# Designing a minibinder for a putative sensory transduction regulator

The target is a putative sensory transduction regulator from Micrococcales, possibly a single domain of the protein. Its site is built from strands carrying Val40 to Asp42, Ala48 to Trp51 and Pro55 to Trp57, with neighboring loops that include Lys38, His39, Asp43, Asp44, Asn52 and Gly53.

Target sequence: MKGLPLRRRAGEPEPSGPVPIPLTRARIAAFLDGEGYKHVMDDDGDLAASWNGNPFWIIVSGELEEVLQVRGRWATTAPVDARTSLLHVVNGWNRDRFWPKAYVREEGGRLALYGEWSTDLAHGVTDDQLARFVLTGLATTLQLFDHVAATLPPPDVPDAG

The binder has 75 residues and meets the site with two helices and the loop between them.

Starting binder: PDYDPNETPDERVDRLLSEEIAELRRQIFAILDNVVDEPLTPEERAEVEALLERVAAVKAELKAQRRAARRRAGR

Modelled complex:
Amino acid sequence: MKGLPLRRRAGEPEPSGPVPIPLTRARIAAFLDGEGYKHVMDDDGDLAASWNGNPFWIIVSGELEEVLQVRGRWATTAPVDARTSLLHVVNGWNRDRFWPKAYVREEGGRLALYGEWSTDLAHGVTDDQLARFVLTGLATTLQLFDHVAATLPPPDVPDAG
Amino acid sequence: PDYDPNETPDERVDRLLSEEIAELRRQIFAILDNVVDEPLTPEERAEVEALLERVAAVKAELKAQRRAARRRAGR
């Protein structure tokens, strides 16, 4: 189990081979609606949501709008003096796991952790493939956050006021 | 504390606008949290959309502040 709260119900067989069609934000939103996931198109034009308090964005990028990206930000931040320790954990993750890529950004005097799963869909995508890709991006990024939480002390993160 | 004596006036405005955006986004993501697989209610959707409008307005103000601050620093 990939750690997401729900998976697609197993009561309906997948249709045989629909033709892949272009990736669109509307198709992603329809998938999220079908799962009952809360989401909104944000001020940057990305689909925003949250799982376990971690913000997520589902992004269509690329010059031809062909790239699907699932990006999550760990709900807590670390102090800047933890940089070396956090980067060692992140480097180990990226060495040992296919997904997501993990990276650290300094934001507001603290360290933020991101996971980002991306794939090139220039040749289109079926609805079943799209669902599997989005769920994979979510699940693997949540696994990254669980991993880091288990390695570091529980969060004591003052929100920037 | 909010007070920093080494902060210039431009740095203070930048920080306060940035903090407002961050707070608005925290409120948005709290509403969007998927603890139970249920869609946004109409009330929640309206609240999120209003917050997004406020984020957009504050972002525009922050961009204008940054442009003005760069012009002042270029003297």

Every structure and outcome here is a computed prediction, not a laboratory measurement. Each round edits the best design so far and is compared with it.

## The second helix and the target's Val40

Is predicted binding lost with V48A? No, it improves, and the edit is kept. Val48, in the binder's second helix, rests against the target's Val40, whereas alanine only grazes it. The lighter contact does not explain the gain, though alanine suits a helix better than valine and may ease a tight fit.

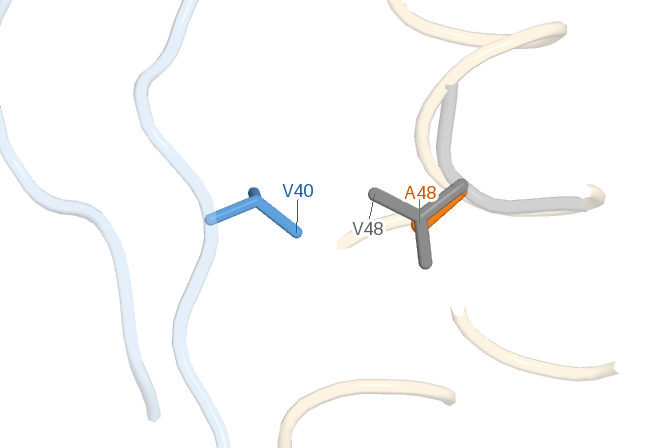
V48A beside the target's Val40, with the old side chain gray, the new one orange and target residues blue. Dashes in these pictures mark polar contacts in a single prediction; a bond that most other predictions lack is treated as absent in the text.

## The loop along the target's strands

Are L32T and D33E together predicted to be an improvement? No, they are a large step backward. The binder's Leu32 lies against the target's His39, Val40, Ala48 and Ala49 and makes a backbone hydrogen bond with Ser50. The binder's Asp33 hydrogen-bonds to the target's Ser50 and the backbone of Asn52 and Gly53. The variant has no reliable placement on the target, and neither edit can be singled out.

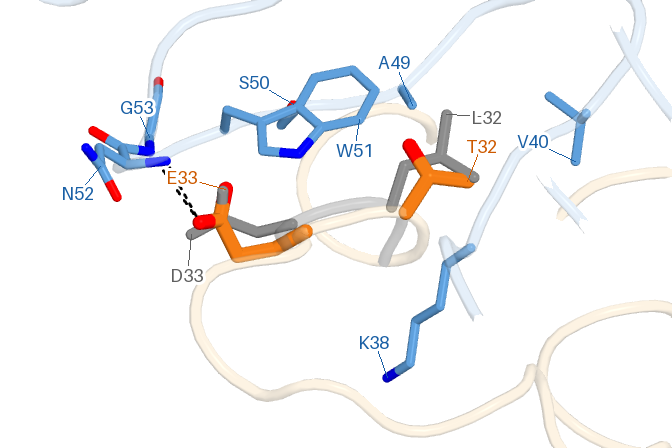
L32T and D33E near the target's Val40, Ala49, Ser50 and Asn52.

Does D33E alone enhance modelled binding? No, it reduces it. Glutamate keeps aspartate's hydrogen bonds to the target's Ser50, Asn52 and Gly53 and adds packing against Trp51 and Asn52, but a backbone hydrogen bond to the target's Lys38 disappears. The binder's Glu44 also gains a salt bridge to that lysine. In this setting, the longer side chain may shift the loop unfavorably.

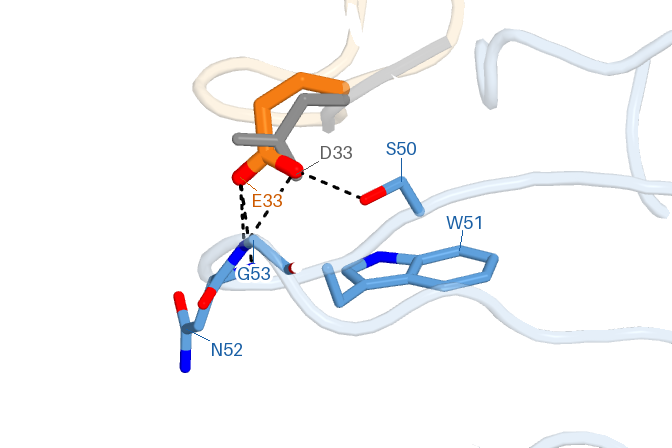
D33E beside the target's Ser50, Trp51, Asn52 and Gly53.

What would you anticipate from E38Q? The prediction is a decline. With either side chain, the binder's residue 38 makes the same backbone hydrogen bond with the target's Gly36. The contacts offer no explanation, although the edit does remove a negative charge.

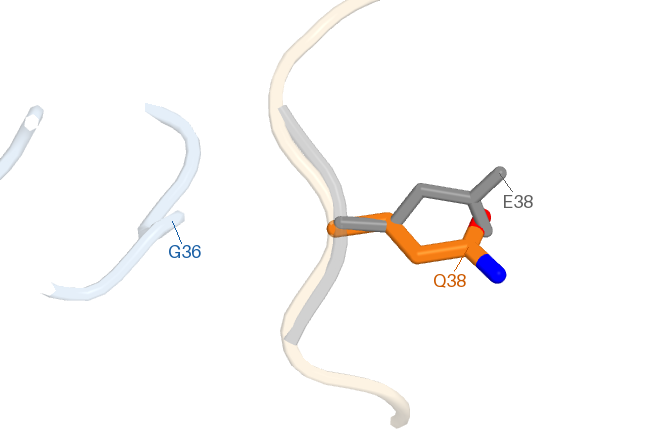
E38Q beside the target's Gly36.

Might the L40M variant be expected to bind more poorly? No, it should bind better, and it becomes the best design so far. The binder's Leu40 leans on the target's Lys38. Methionine holds that contact and also reaches the target's Val40, while the binder's Glu44 forms a salt bridge with Lys38. A flexible, unbranched chain plausibly fits this surface more easily.

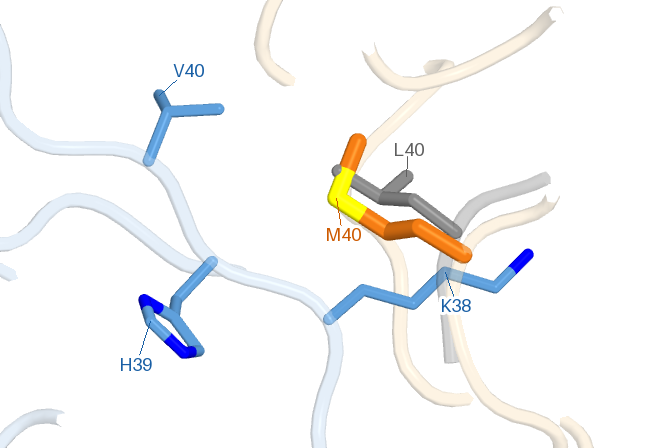
L40M near the target's Lys38, His39 and Val40.

With Met40 in the binder, can L32T and D33E out-bind the best design so far? No, they are predicted to fall far short. Threonine keeps the backbone bond with the target's Ser50 but trades contact with the target's Ala48 for Lys38. Glutamate retains aspartate's hydrogen bonds and adds packing on the target's Asn52. These modest shifts do not account for so large a drop.

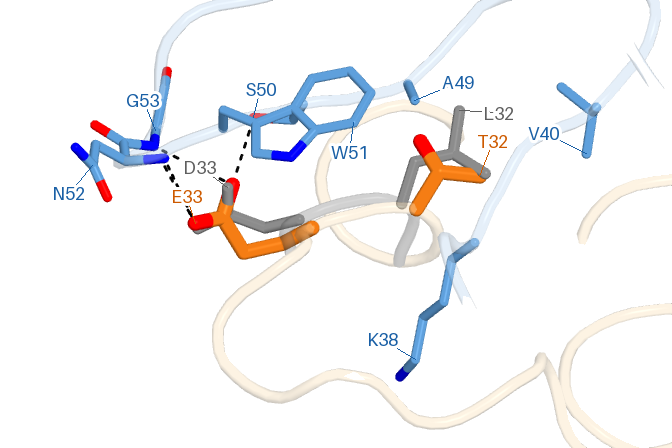
L32T and D33E near the target's Lys38, Val40, Ser50 and Asn52.

Is predicted binding lost with N34M? Yes, it declines. The binder's Asn34 nestles against the target's Tyr37, Lys38 and Trp51 and hydrogen-bonds to the backbone of Lys38 and Ser50. Methionine merely brushes Lys38, and the binder's Leu32 loses its backbone bond with Ser50 too. Asparagine's amide appears to hold the loop in place through bonds that a hydrophobic side chain cannot make.

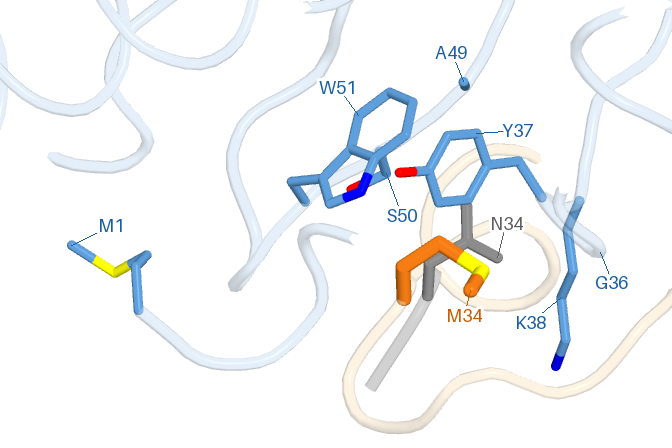
N34M near the target's Tyr37, Lys38, Ser50 and Trp51.

Is the D37L variant predicted to be an improvement? No, it is much worse. The binder's Asp37 only skims the target's Gly36 and Tyr37, yet with leucine the binder finds no dependable position. Such faint contacts explain little. Aspartate may help shape the loop, or simply tolerate exposure to water better.

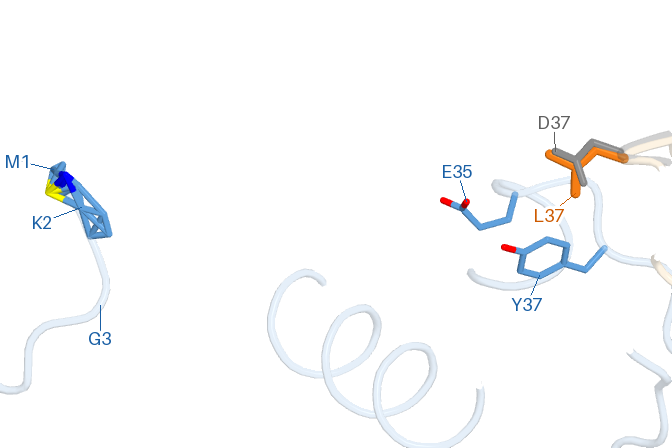
D37L near the target's Met1, Lys2, Glu35 and Tyr37.

## The second helix along His39 to Asp44

Does L52A enhance modelled binding? No, it reduces it sharply. The binder's Leu52 covers the target's Val40 and Asp42, while alanine makes only glancing contact with Met41 and Asp43. The binder's Ala48 now meets the target's Val40, and its Met40 lets go. Alanine is probably too short to engage this stretch of strand.

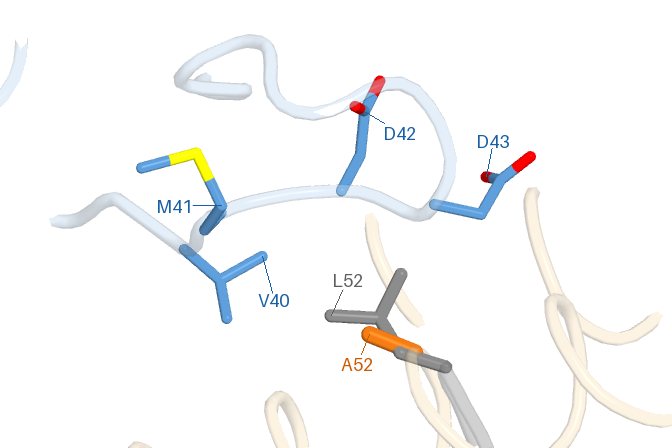
L52A beside the target's Val40, Met41, Asp42 and Asp43.

What would you anticipate from R45K with V55F? A decline is predicted. The binder's Arg45 hydrogen-bonds to the backbone of the target's His39, and its Val55 lightly touches the target's Asp43. Neither replacement makes a lasting contact, and the binder's Lys59 loses its salt bridge with the target's Asp44. Lysine's shorter reach or phenylalanine's bulk could be responsible.

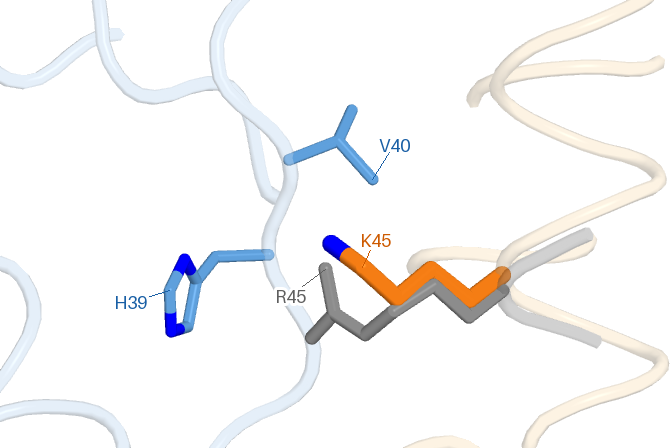
R45K near the target's His39 and Val40.

Might R45N with V55I be expected to bind more poorly? Yes, weaker binding is expected. Asparagine also gives up the bond to the target's His39. Isoleucine sits more firmly on the target's Asp43, and the binder's Arg25 gains a salt bridge with Asp44, but these do not compensate. Arginine's lost hydrogen bond is common to both pairs and is a reasonable suspect, though neither isolates it.

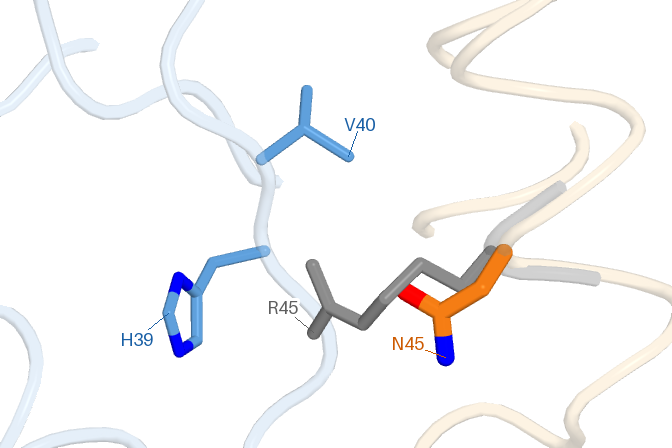
R45N near the target's His39 and Val40.

## The loop and the second helix together

Can D33E with L52N out-bind the best design so far? Yes, in the prediction it can, and both edits are carried forward. The binder's Glu33 keeps its hydrogen bonds, with its packing moving from the target's Ser50 to Trp51 and Asn52. The binder's new Asn52 gives up leucine's contact with the target's Val40, stays against Asp42 and hydrogen-bonds to the backbone of Met41. The binder's Ala48 again takes over from Met40 against Val40.

An amide can satisfy an exposed strand backbone as neither leucine nor alanine can. Since D33E alone fared worse earlier, that bond is a plausible source of the gain, but L52N is not tested separately.

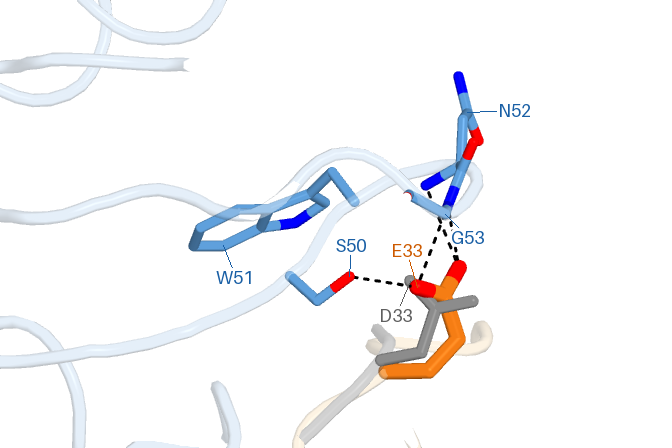
D33E beside the target's Ser50, Trp51, Asn52 and Gly53.

Is predicted binding lost with V36D? No, it is preserved without a gain, so the edit is not kept. Neither valine nor aspartate at this binder loop position has a persistent target contact, which probably explains why a charge is tolerated.

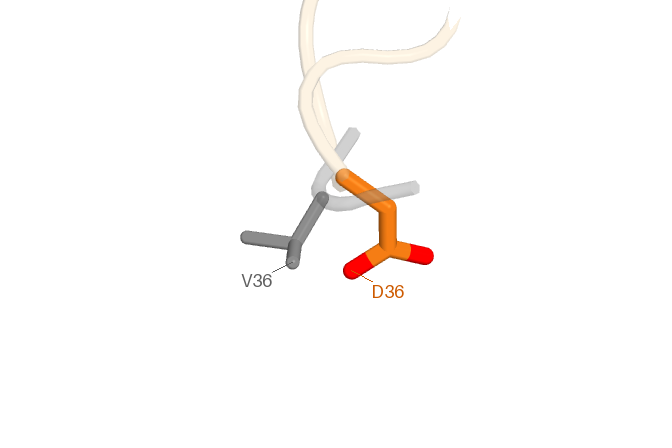
V36D, with no target residue close enough to be drawn.

Is the E33R variant predicted to be an improvement? No, it is a major setback. The binder's Glu33 hydrogen-bonds to the target's Ser50 and the backbone of Asn52 and Gly53, while the arginine variant has no well-defined bound position. A carboxylate accepts hydrogen bonds, whereas arginine's larger, positive side chain donates them, so it is probably mismatched to this turn.

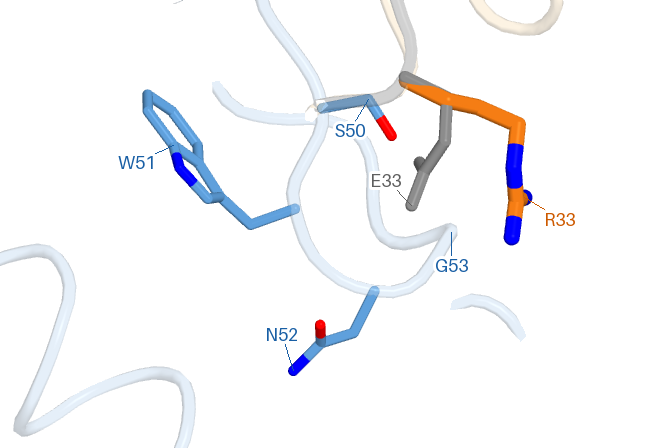
E33R beside the target's Ser50, Trp51, Asn52 and Gly53.

Does L32T with V36D enhance modelled binding? No, binding is essentially unaltered, and neither edit is kept. The binder's Thr32 again swaps the target's Ala48 for Lys38 and keeps the backbone bond with Ser50, while Asp36 remains without a stable partner. Since V36D alone is neutral, threonine seems acceptable in this design, despite the earlier results with D33E.

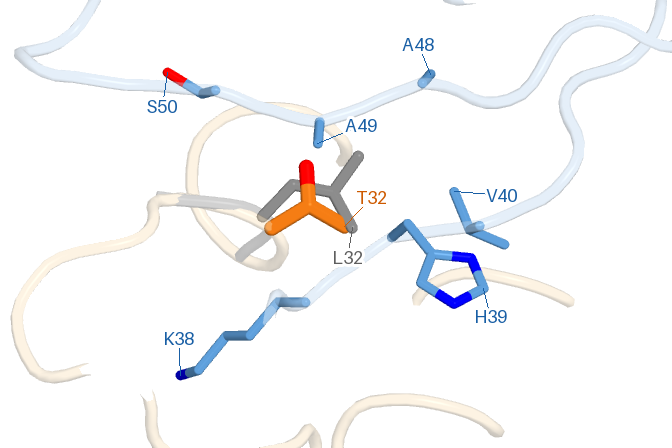
L32T near the target's Lys38, His39, Val40, Ala48, Ala49 and Ser50.

What would you anticipate from L32T with V35P? The prediction is a steep decline. Threonine makes the same contacts as in the previous round. The binder's Val35 has no regular partner, while proline grazes the target's Trp51 and Asn52. Two hydrogen bonds appear elsewhere, but the binder's Glu33 slips off Trp51. Proline is the likelier cause, perhaps because its ring constrains the loop, though it is not tried alone.

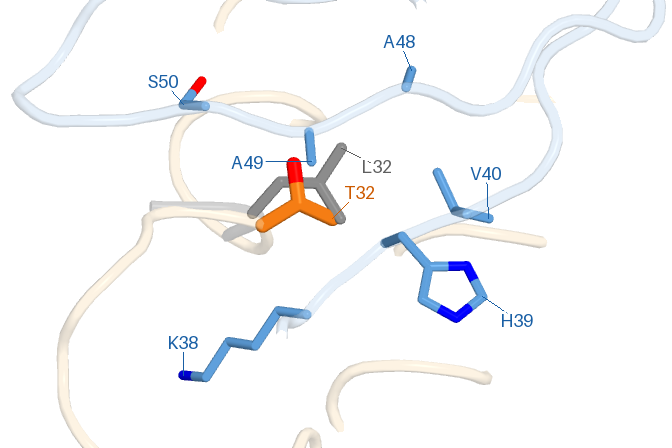
L32T near the target's Lys38, His39, Val40, Ala48, Ala49 and Ser50.

Might the V55Y variant be expected to bind more poorly? Yes, much more poorly. The binder's Val55 by now rests on the target's Asp43, and with tyrosine no convincing complex emerges. There may be too little room for a ring, which would also fit the decline of the pair containing V55F.

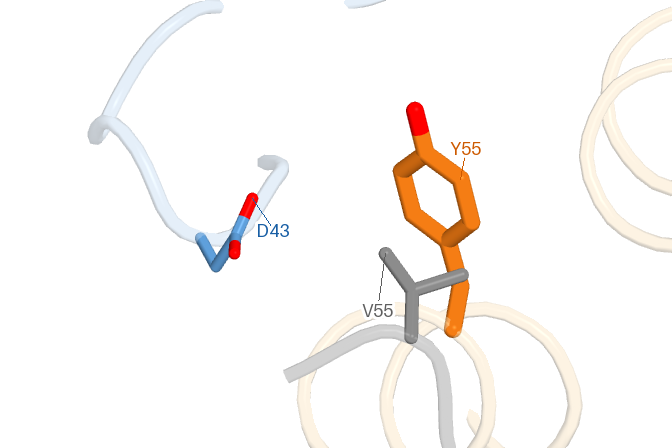
V55Y beside the target's Asp43.

Can E33G out-bind the best design so far? No, it is predicted to fall far short. Of glutamate's contacts with the target's Ser50 to Gly53, glycine offers only a backbone hydrogen bond to Ser50. The binder's Leu32 also loses its bond with Ser50, and its Asn34 loses hold of the target's Lys38. The acidic side chain appears to steady its neighbors as well as making its own contacts.

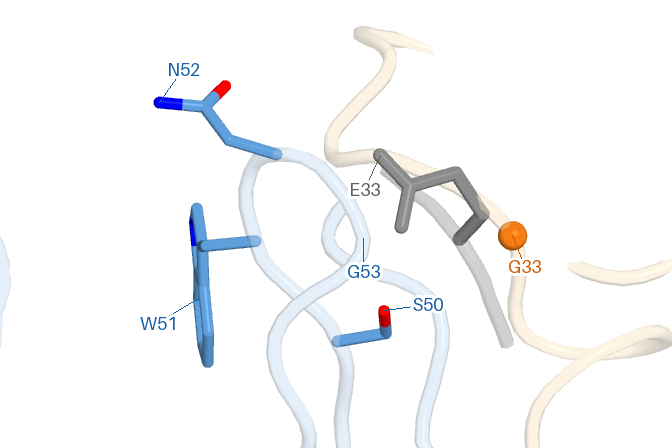
E33G beside the target's Ser50, Trp51, Asn52 and Gly53.

## What this target wants

The best design overall carries V48A, L40M, D33E and L52N. Its modelled interface is confident, and it is predicted to bind far better than the starting design.

Final binder: PDYDPNETPDERVDRLLSEEIAELRRQIFAILENVVDEPMTPEERAEAEALNERVAAVKAELKAQRRAARRRAGR

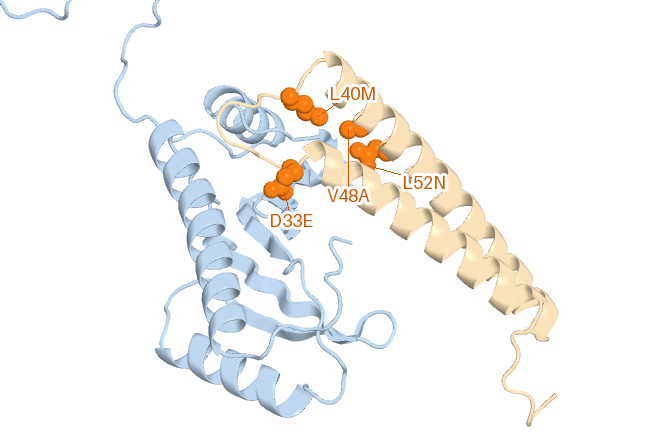
The whole final complex, with the target pale blue, the binder pale orange and the side chains that differ from the start as orange spheres.

In the binder's loop, the predictions favor an acid at position 33, facing the target's Ser50 to Gly53, and asparagine at 34, bonding to the backbone of Lys38 and Ser50. Glutamate at 33 comes out ahead only when paired with L52N. They also favor keeping the binder's Asp37 and Glu38, with methionine at 40 against the target's Lys38. Binder position 36 accepts valine or aspartate.

In the first helix, the binder's Leu32 and Phe29 cover the target's Ala48 and Ala49, with threonine tolerated at 32 in only one setting. Phe29 is untested, as are the salt bridges from the binder's Arg25, Glu44 and Lys59.

Along the second helix, the predictions favor a small alanine at 48 against the target's Val40 and a compact valine at 55 against Asp43. They also lean toward side chains that hydrogen-bond to the target's backbone, with arginine at 45 reaching His39 and asparagine at 52 reaching Met41, though both rest on paired edits.

In the binder, the predictions argue against arginine or glycine at 33, methionine at 34, leucine at 37, glutamine at 38, alanine at 52, aromatic rings at 55 and probably proline at 35.